Mutating a minibinder against a Rubritalea DUF4157 protein

The target is a DUF4157 domain-containing protein from Rubritalea, possibly just one domain of it.

Target sequence: MQAWLAHTLSYLSSPIAALWVGHHEVIIRSTGRRLNEKELEHCQKLGIQHAEDIRVKIVARVPSPVPCWLERLCQKFGFPVGSAAGICFRYGIYLDERYSGNPSLLRHELVHTAQYERFGSLKAFLKTYLFECLHFGYSRSPLETEAQESQ

Starting binder sequence: NNGFDLSPKEMRKIGKKRARTILKLSEKHGYDNPEFTRVLKKLVNSDKDESLAEFIMMIAKLAQ

The two are predicted to dock like this:
């Protein structure tokens, strides 16, 4: 989409997105598992400073930023809002149980933890990530491309 | 308050406010997209939840 529109939407969305991310991070960090030795070694390769804080939670469905009632309405009109195989909320990571046996999925999400640490701010990361996805498209986002290439 | 607990009424209120802002910026940038303008005006003026779904579908198309 046009850069001015992508900028506007990412600016308006990032504060609410930050609250949503923080909420889920708390849930995952209270109920998730720690990383194993191989996973921690990979975090060192990624340059993650606080890998000991990372928790992983396997779930039946990764949460959507769209409320359930609106997701169902979009599906009714033939626009399904699919669920992701994994999502990174800073140091909290959800993995969909159907895909959690693939180690490359977790390695993908760990790149986003490293990116968050580099940005130093949740809102700054989310604003940039949302802008890239809106302006370039998800598959051409530089931040998402880094995660796919570093698996 | 966070975005994942919002009711349809609360989402429409936020959606209307955001749509008005986006329409003003669209005029400022000279953006000529009749479908975009139609969908945003519908979101501003309609109390139907379908206007929110139509907006999301349009944003997803534009982001591809």
């Amino acid at each position: 989409m046009q850069a001015w529109l992508a900028h506007t939407l990412s600016y308006l969305s990032s504060p609410i997105a930050a609250l949503w991310v923080g909420h889920h991070e708390v849930i995952i960090r209270s109920t998730g598992r720690r990383l194993n030795e191989k996973e921690l070694e990979h975090c060192q390769k990624l340059g993650i400073q606080h890998a000991e804080d990372i928790r992983v939670k396997i779930v039946a469905r990764v949460p959507s930023p769209v409320p359930c009632w609106l997701e169902r309405l979009c599906q009714k009109f033939g626009f399904p809002v699919g669920s992701a195989a994994g999502i990174c909320f800073r140091y909290g990571i959800y993995l969909d149980e159907r895909y959690s046996g693939n180690p490359s999925l977790l390695r993908h999400e760990l790149v986003h933890t490293a990116q968050y640490e580099r940005f130093g701010s949740l809102k700054a990361f989310l604003k940039t990530y949302l802008f890239e996805c809106l302006h370039f498209g998800y598959s051409r986002s530089p931040l998402e491309t880094e995660a796919q290439e570093s698996q | 308050n966070n975005g994942f607990d919002l009711s349809p009424k609360e989402m429409r209120k936020i959606g209307k406010k955001r749509a008005r802002t986006i329409l003003k910026l669209s005029e400022k940038h000279g953006y000529d997209n009749p479908e975009f303008t139609r969908v945003l005006k519908k979101l501003v003026n309609s109390d139907k939840d379908e206007s929110l779904a139509e907006f999301i579908m349009m944003i997803a198309k534009l982001a591809q």

Every structure and binding outcome here comes from computation, and nothing has been measured.

What happens to binding when the starting design takes the mutation Y31E?

Prediction: It likely goes down. The binder's Tyr31, in a loop, rests against target Gln2 and Trp4. Glutamate still reaches Trp4 and forms a hydrogen bond to Gln2, but that probably does not make up for losing an aromatic ring beside the tryptophan. The starting design remains the incumbent, the best design so far.

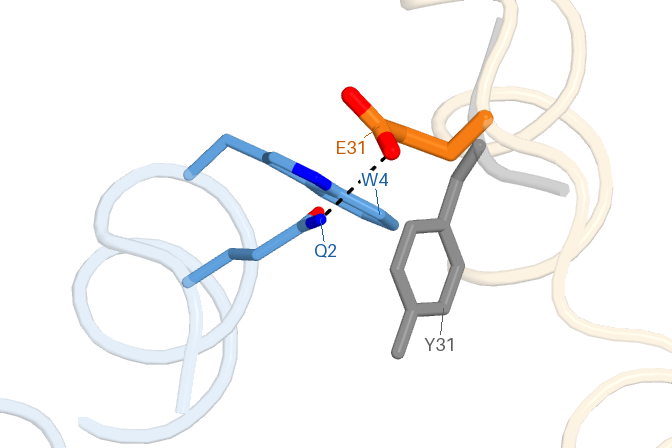
Y31E beside target Gln2 and Trp4, with the old side chain in gray, the new one in orange and target residues in blue. These views use one predicted model apiece and draw its polar contacts as dashes; only those that persist from model to model count as bonds in the text.

In which direction does P8N+L25Y shift affinity for the target?

Prediction: Sharply downward. In the binder's first helix, Pro8 lies against target Trp69, and Leu25 against target Trp4 and Thr8. The candidate has no reliable docked structure, so its contacts are unknown. Asparagine may forfeit a nonpolar contact, or tyrosine may be too bulky, but the two effects cannot be separated. Neither mutation is kept.

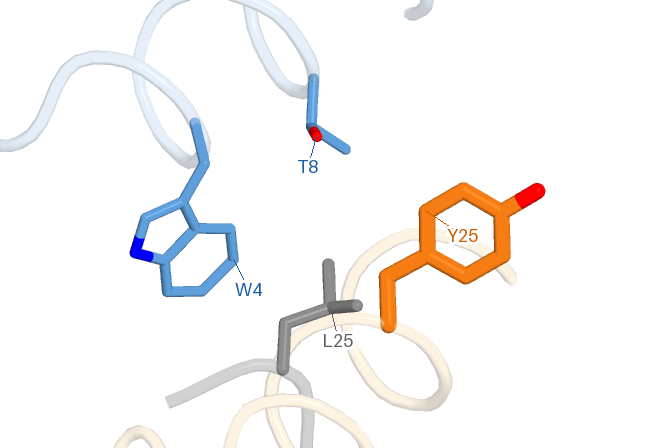
L25Y with target Trp4 and Thr8.

How would M11Y+F36Y change the interaction with the target?

Prediction: It would weaken it greatly. The binder's Met11, in the first helix, meets target Pro67 and Trp69, while Phe36, in the second, meets target Leu5. The candidate cannot be placed on the target with confidence. Each tyrosine brings extra bulk and a hydroxyl to a nonpolar contact, so either could be responsible. The incumbent stands.

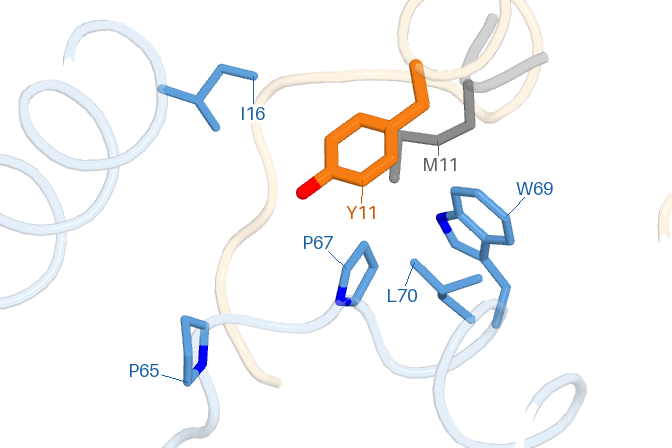
M11Y with target Ile16, Pro65, Pro67, Trp69 and Leu70.

What happens to binding in the A53V candidate?

Prediction: It likely goes up. Ala53, in the binder's third helix, touches target Leu73 and Cys74. Valine keeps both and also reaches target Phe77. Its additional methyl groups appear to fill spare room against this hydrophobic helix. The candidate becomes the incumbent.

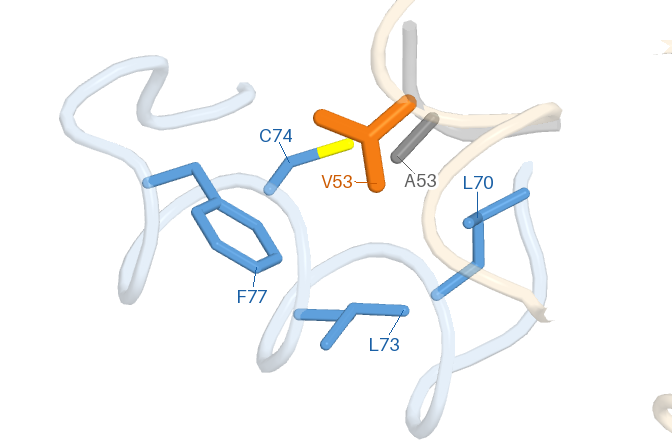
A53V with target Leu70, Leu73, Cys74 and Phe77.

Which way does affinity move with I22E?

Prediction: Steeply downward. Ile22, in the binder's first helix, only grazes target Trp4, Leu5, Thr8 and Leu9, and the glutamate version yields no trustworthy binding arrangement. A charge in such oily surroundings would probably lose contact with water without finding a partner. Even a lightly touching position can be demanding, and Ile22 stays.

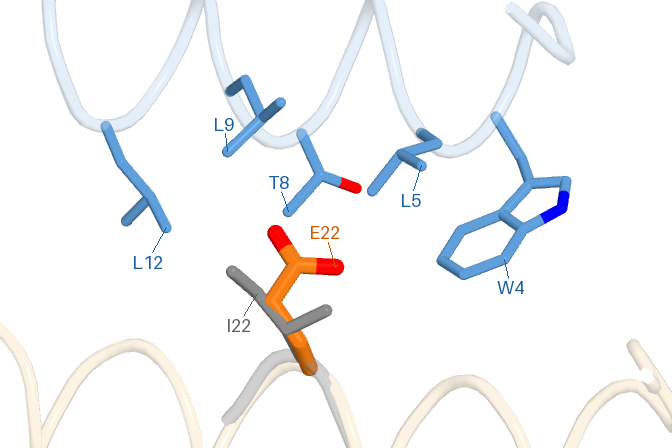
I22E, laid onto the earlier design's pose, with target Trp4, Leu5, Thr8, Leu9 and Leu12.

How would R18Y+T21I alter the interaction?

Prediction: It would strengthen it. In the binder's first helix, Arg18 leans on target Leu12, and Thr21 makes no consistent contact. Tyr18 keeps the Leu12 contact and adds a hydrogen bond to that residue's backbone. Ile21 joins it against Leu12, and the binder's Ile22 settles onto target Trp4. Surrounding a leucine with less polar side chains plausibly helps, though neither mutation can be credited alone. Both join A53V in the new incumbent.

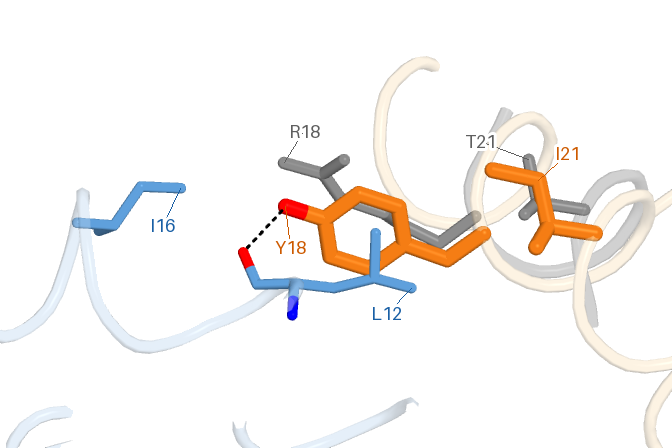
R18Y+T21I with target Leu12 and Ile16.

What becomes of binding with L52M?

Prediction: It likely stays put. Leu52, in the binder's third helix, sits against target Trp69, and flexible methionine extends to target Leu70 as well. Elsewhere, binder Asp5 parts from target Pro67, and binder Ile22 from target Trp4. The gains and losses may cancel, and the incumbent keeps Leu52.

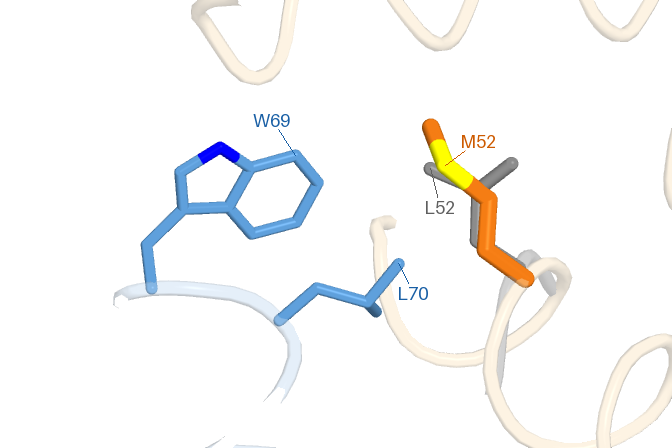
L52M with target Trp69 and Leu70.

In which direction does F36I+E50I shift affinity?

Prediction: Far downward. The binder's Phe36 contacts target Leu5, and Glu50, in the third helix, contacts target Phe77. No dependable complex emerges for the candidate. Both candidates that replace Phe36 fare very poorly, which hints that phenylalanine matters here, perhaps also to the binder's fold. Each carries a second mutation, however, so the cause is unsettled. The pair is discarded.

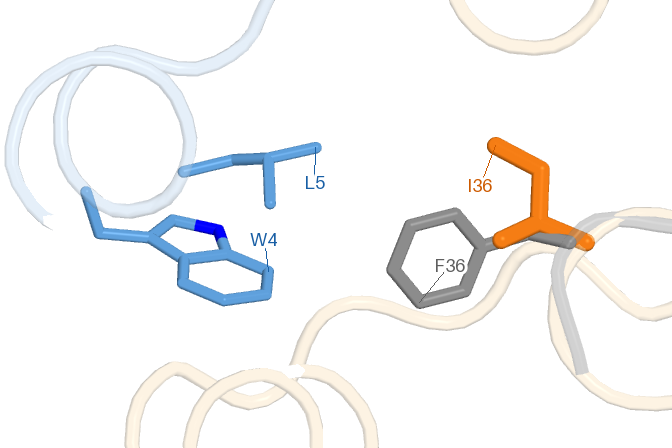
F36I, laid onto the earlier design's pose, with target Trp4 and Leu5.

How would K17F change the interaction with the target?

Prediction: It would strengthen it. Lys17, in the binder's first helix, has no lasting contact with the target, and phenylalanine only brushes target Leu12, so direct contact explains little. The neighbouring Tyr18 now reaches target Leu9 and hydrogen-bonds to the backbone of target Ser13, and binder Asn2 gains a backbone hydrogen bond with target His24. Meanwhile, binder Phe4, Asp5 and Leu52 lose touch with target His23, Pro67 and Trp69, respectively. The new ring may act indirectly by seating Tyr18 better. K17F is carried into the incumbent.

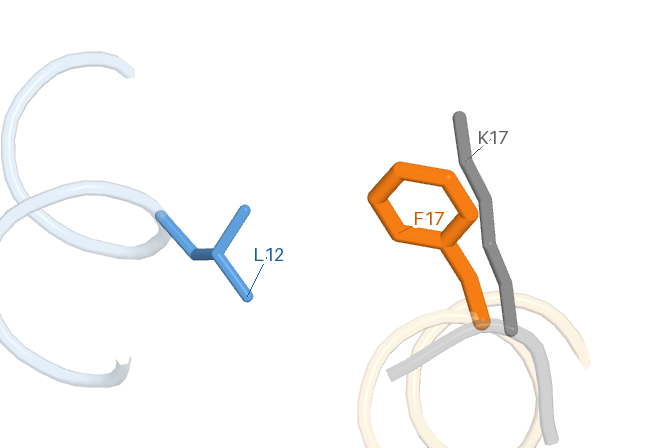
K17F with target Leu12.

What happens to binding in the I22W candidate?

Prediction: It likely falls a long way. The binder's Ile22 now nestles against target Trp4 and Leu5, whereas tryptophan touches target Met1, Leu5 and Leu9. Binder Ser26 loses target Trp4, and binder Phe36 loses target Leu5. Farther off, binder Asp49 moves from target Trp69 to Leu73 and Phe77, and binder Asn2 meets target Cys68. The large ring seems to push the binder out of position. Together with I22E, this suggests a site that needs a nonpolar side chain of moderate size. Ile22 is retained.

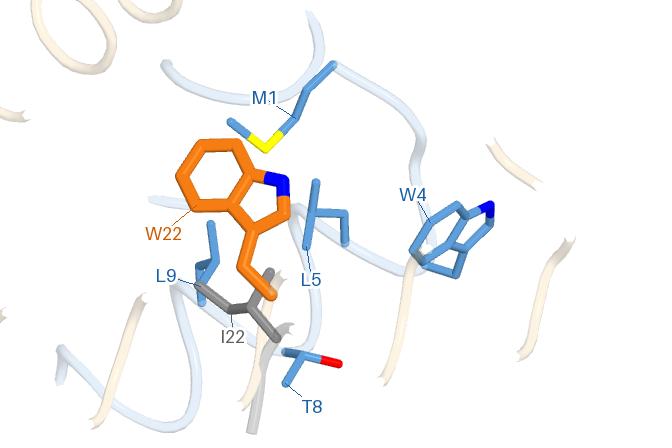
I22W with target Met1, Trp4, Leu5, Thr8 and Leu9.

Which way does F17Y+D49G move affinity?

Prediction: Downward. The binder's Tyr17 skims target Leu12 just as Phe17 does. Asp49, at the start of the binder's third helix, lies against target Trp69, while glycine gives up that contact and scarcely reaches target Leu73. Binder Leu52 regains target Trp69, but binder Ala60 loses target Phe79. Glycine may cost both contact area and helix stability, although the added hydroxyl at position 17 could also contribute. The incumbent is unchanged.

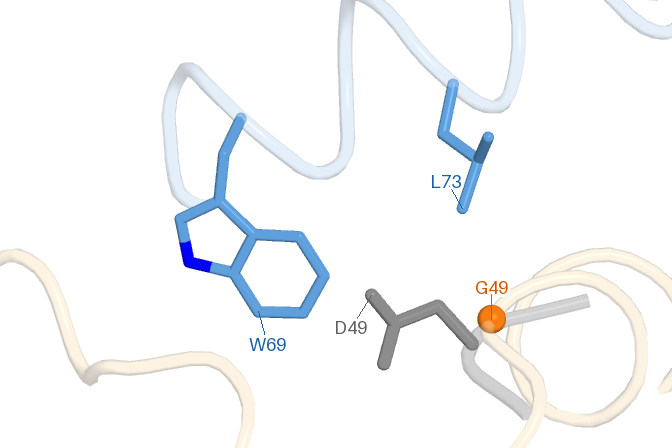
D49G with target Trp69 and Leu73.

How would L62M affect the interaction?

Prediction: It likely would not change it. Leu62, near the end of the binder's third helix, touches target Met1, and their backbones share a hydrogen bond. Methionine preserves both features and adds contact with target Leu5, while binder Phe4 regains target His23. The extra contacts bring no clear benefit, and the backbone bond needs no particular side chain. Leu62 stays.

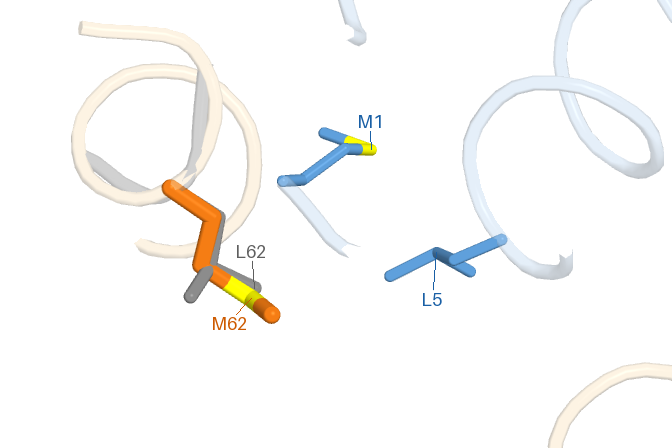
L62M with target Met1 and Leu5.

What happens to binding with A63L?

Prediction: It likely goes down. Ala63, in the binder's third helix, fits against target Leu134. Leucine keeps that contact and adds target Met1, but the backbone hydrogen bond between binder Leu62 and Met1 disappears, as does the contact between binder Ile59 and target Leu9. The larger side chain probably crowds this end of the helix. The mutation is dropped.

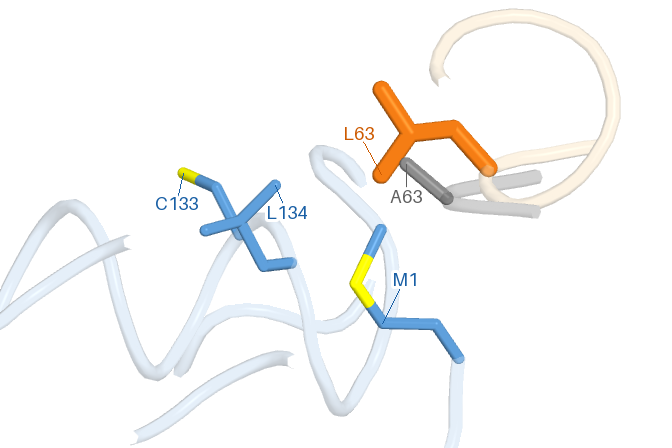
A63L with target Met1, Cys133 and Leu134.

In which direction does A60T+A63Y shift affinity?

Prediction: Downward. In the binder's third helix, Thr60 touches target Phe79 as Ala60 does, and Tyr63 adds target Cys133 to the existing contact with Leu134. The contacts alone do not explain the decline. Bulk at position 63 would fit the A63L result, but threonine is also more polar than alanine and less suited to a helix. The incumbent keeps both alanines.

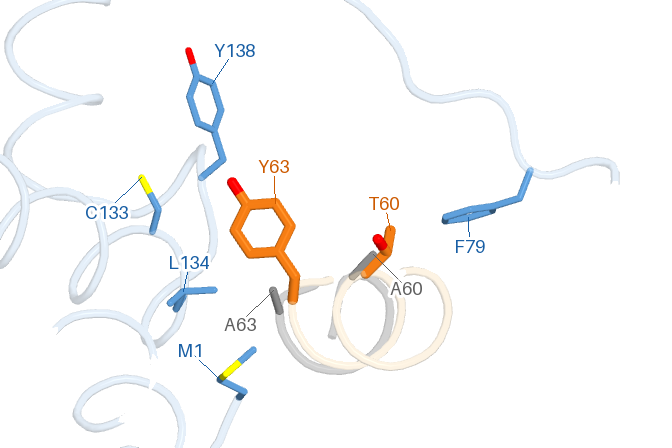
A60T+A63Y with target Met1, Phe79, Cys133, Leu134 and Tyr138.

How would D49T change the interaction?

Prediction: It would likely leave it about the same. At the head of the binder's third helix, threonine holds the contact that Asp49 makes with target Trp69 and also meets target Leu73. The negative charge therefore seems dispensable, and both side chains can cap a helix. The candidate does not displace the incumbent.

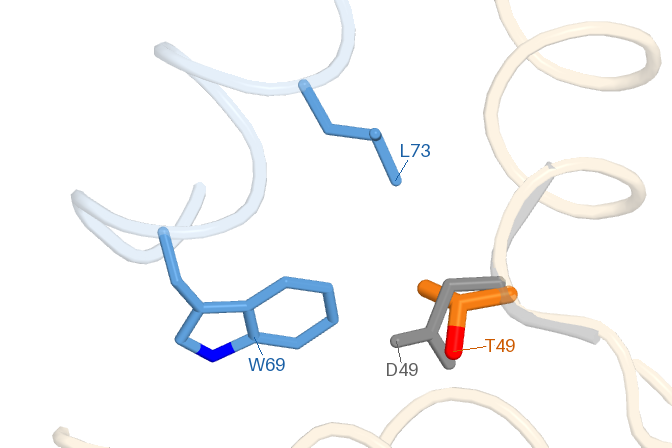
D49T with target Trp69 and Leu73.

What happens to binding in the N1Y candidate?

Prediction: It likely stays put. Asn1, at the tip of the binder's opening loop, makes only glancing contact with target Pro63 and Cys68. Tyrosine instead hydrogen-bonds to target His23 and rests on His24, and binder Phe4 also picks up His23. Holding a mobile chain end in place may cost as much as these contacts return. The mutation is not adopted.

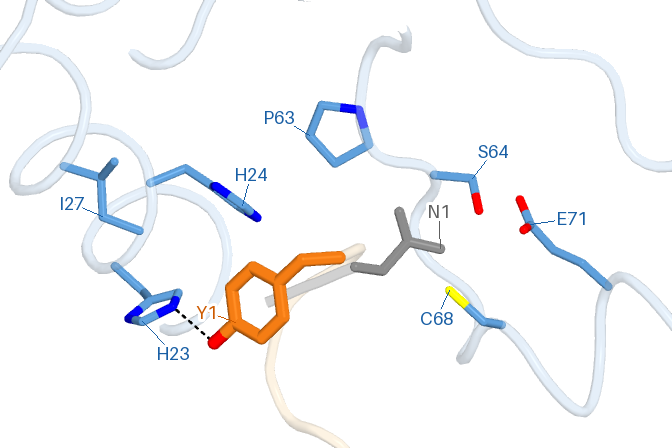
N1Y with target His23, His24, Ile27, Pro63, Ser64, Cys68 and Glu71.

The best design overall carries K17F+R18Y+T21I+A53V. It is predicted to bind far better than the starting design, and its interface is modelled with confidence.

Final binder sequence: NNGFDLSPKEMRKIGKFYARIILKLSEKHGYDNPEFTRVLKKLVNSDKDESLVEFIMMIAKLAQ

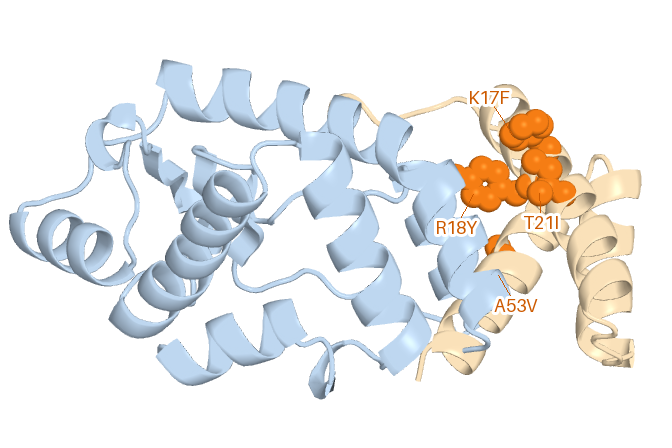
The whole final complex, with the target in pale blue, the binder in pale orange and the side chains that differ from the start as orange spheres.

The predictions favor a binder that covers this target's hydrophobic helices with closely fitting side chains. Around target Leu9, Leu12 and Ser13, they favor binder Tyr18, which combines nonpolar contact with hydrogen bonding, alongside Ile21 and Phe17. Against target Trp4 and Leu5, they favor a medium-sized nonpolar residue such as Ile22, and they prefer aromatic Tyr31 to glutamate. Binder Leu25 and Phe36 cover the same region, and Pro8 and Met11 meet target Trp69. These seem worth keeping, although none is mutated on its own.

On the binder's third helix, the predictions favor compact, nonpolar Val53 against target Leu73, Cys74 and Phe77. Binder Ile56, Met57 and Ala60 gather around target Phe79, and a small residue at position 63 suits target Leu134 while leaving Leu62 its backbone bond to target Met1. Binder positions 1, 49, 52 and 62 each tolerate a substitution without a clear predicted gain. The changes to avoid are a negative charge or a large ring at position 22, bulk at position 63 and possibly glycine at position 49, along with any added contact that comes at the expense of the surrounding fit.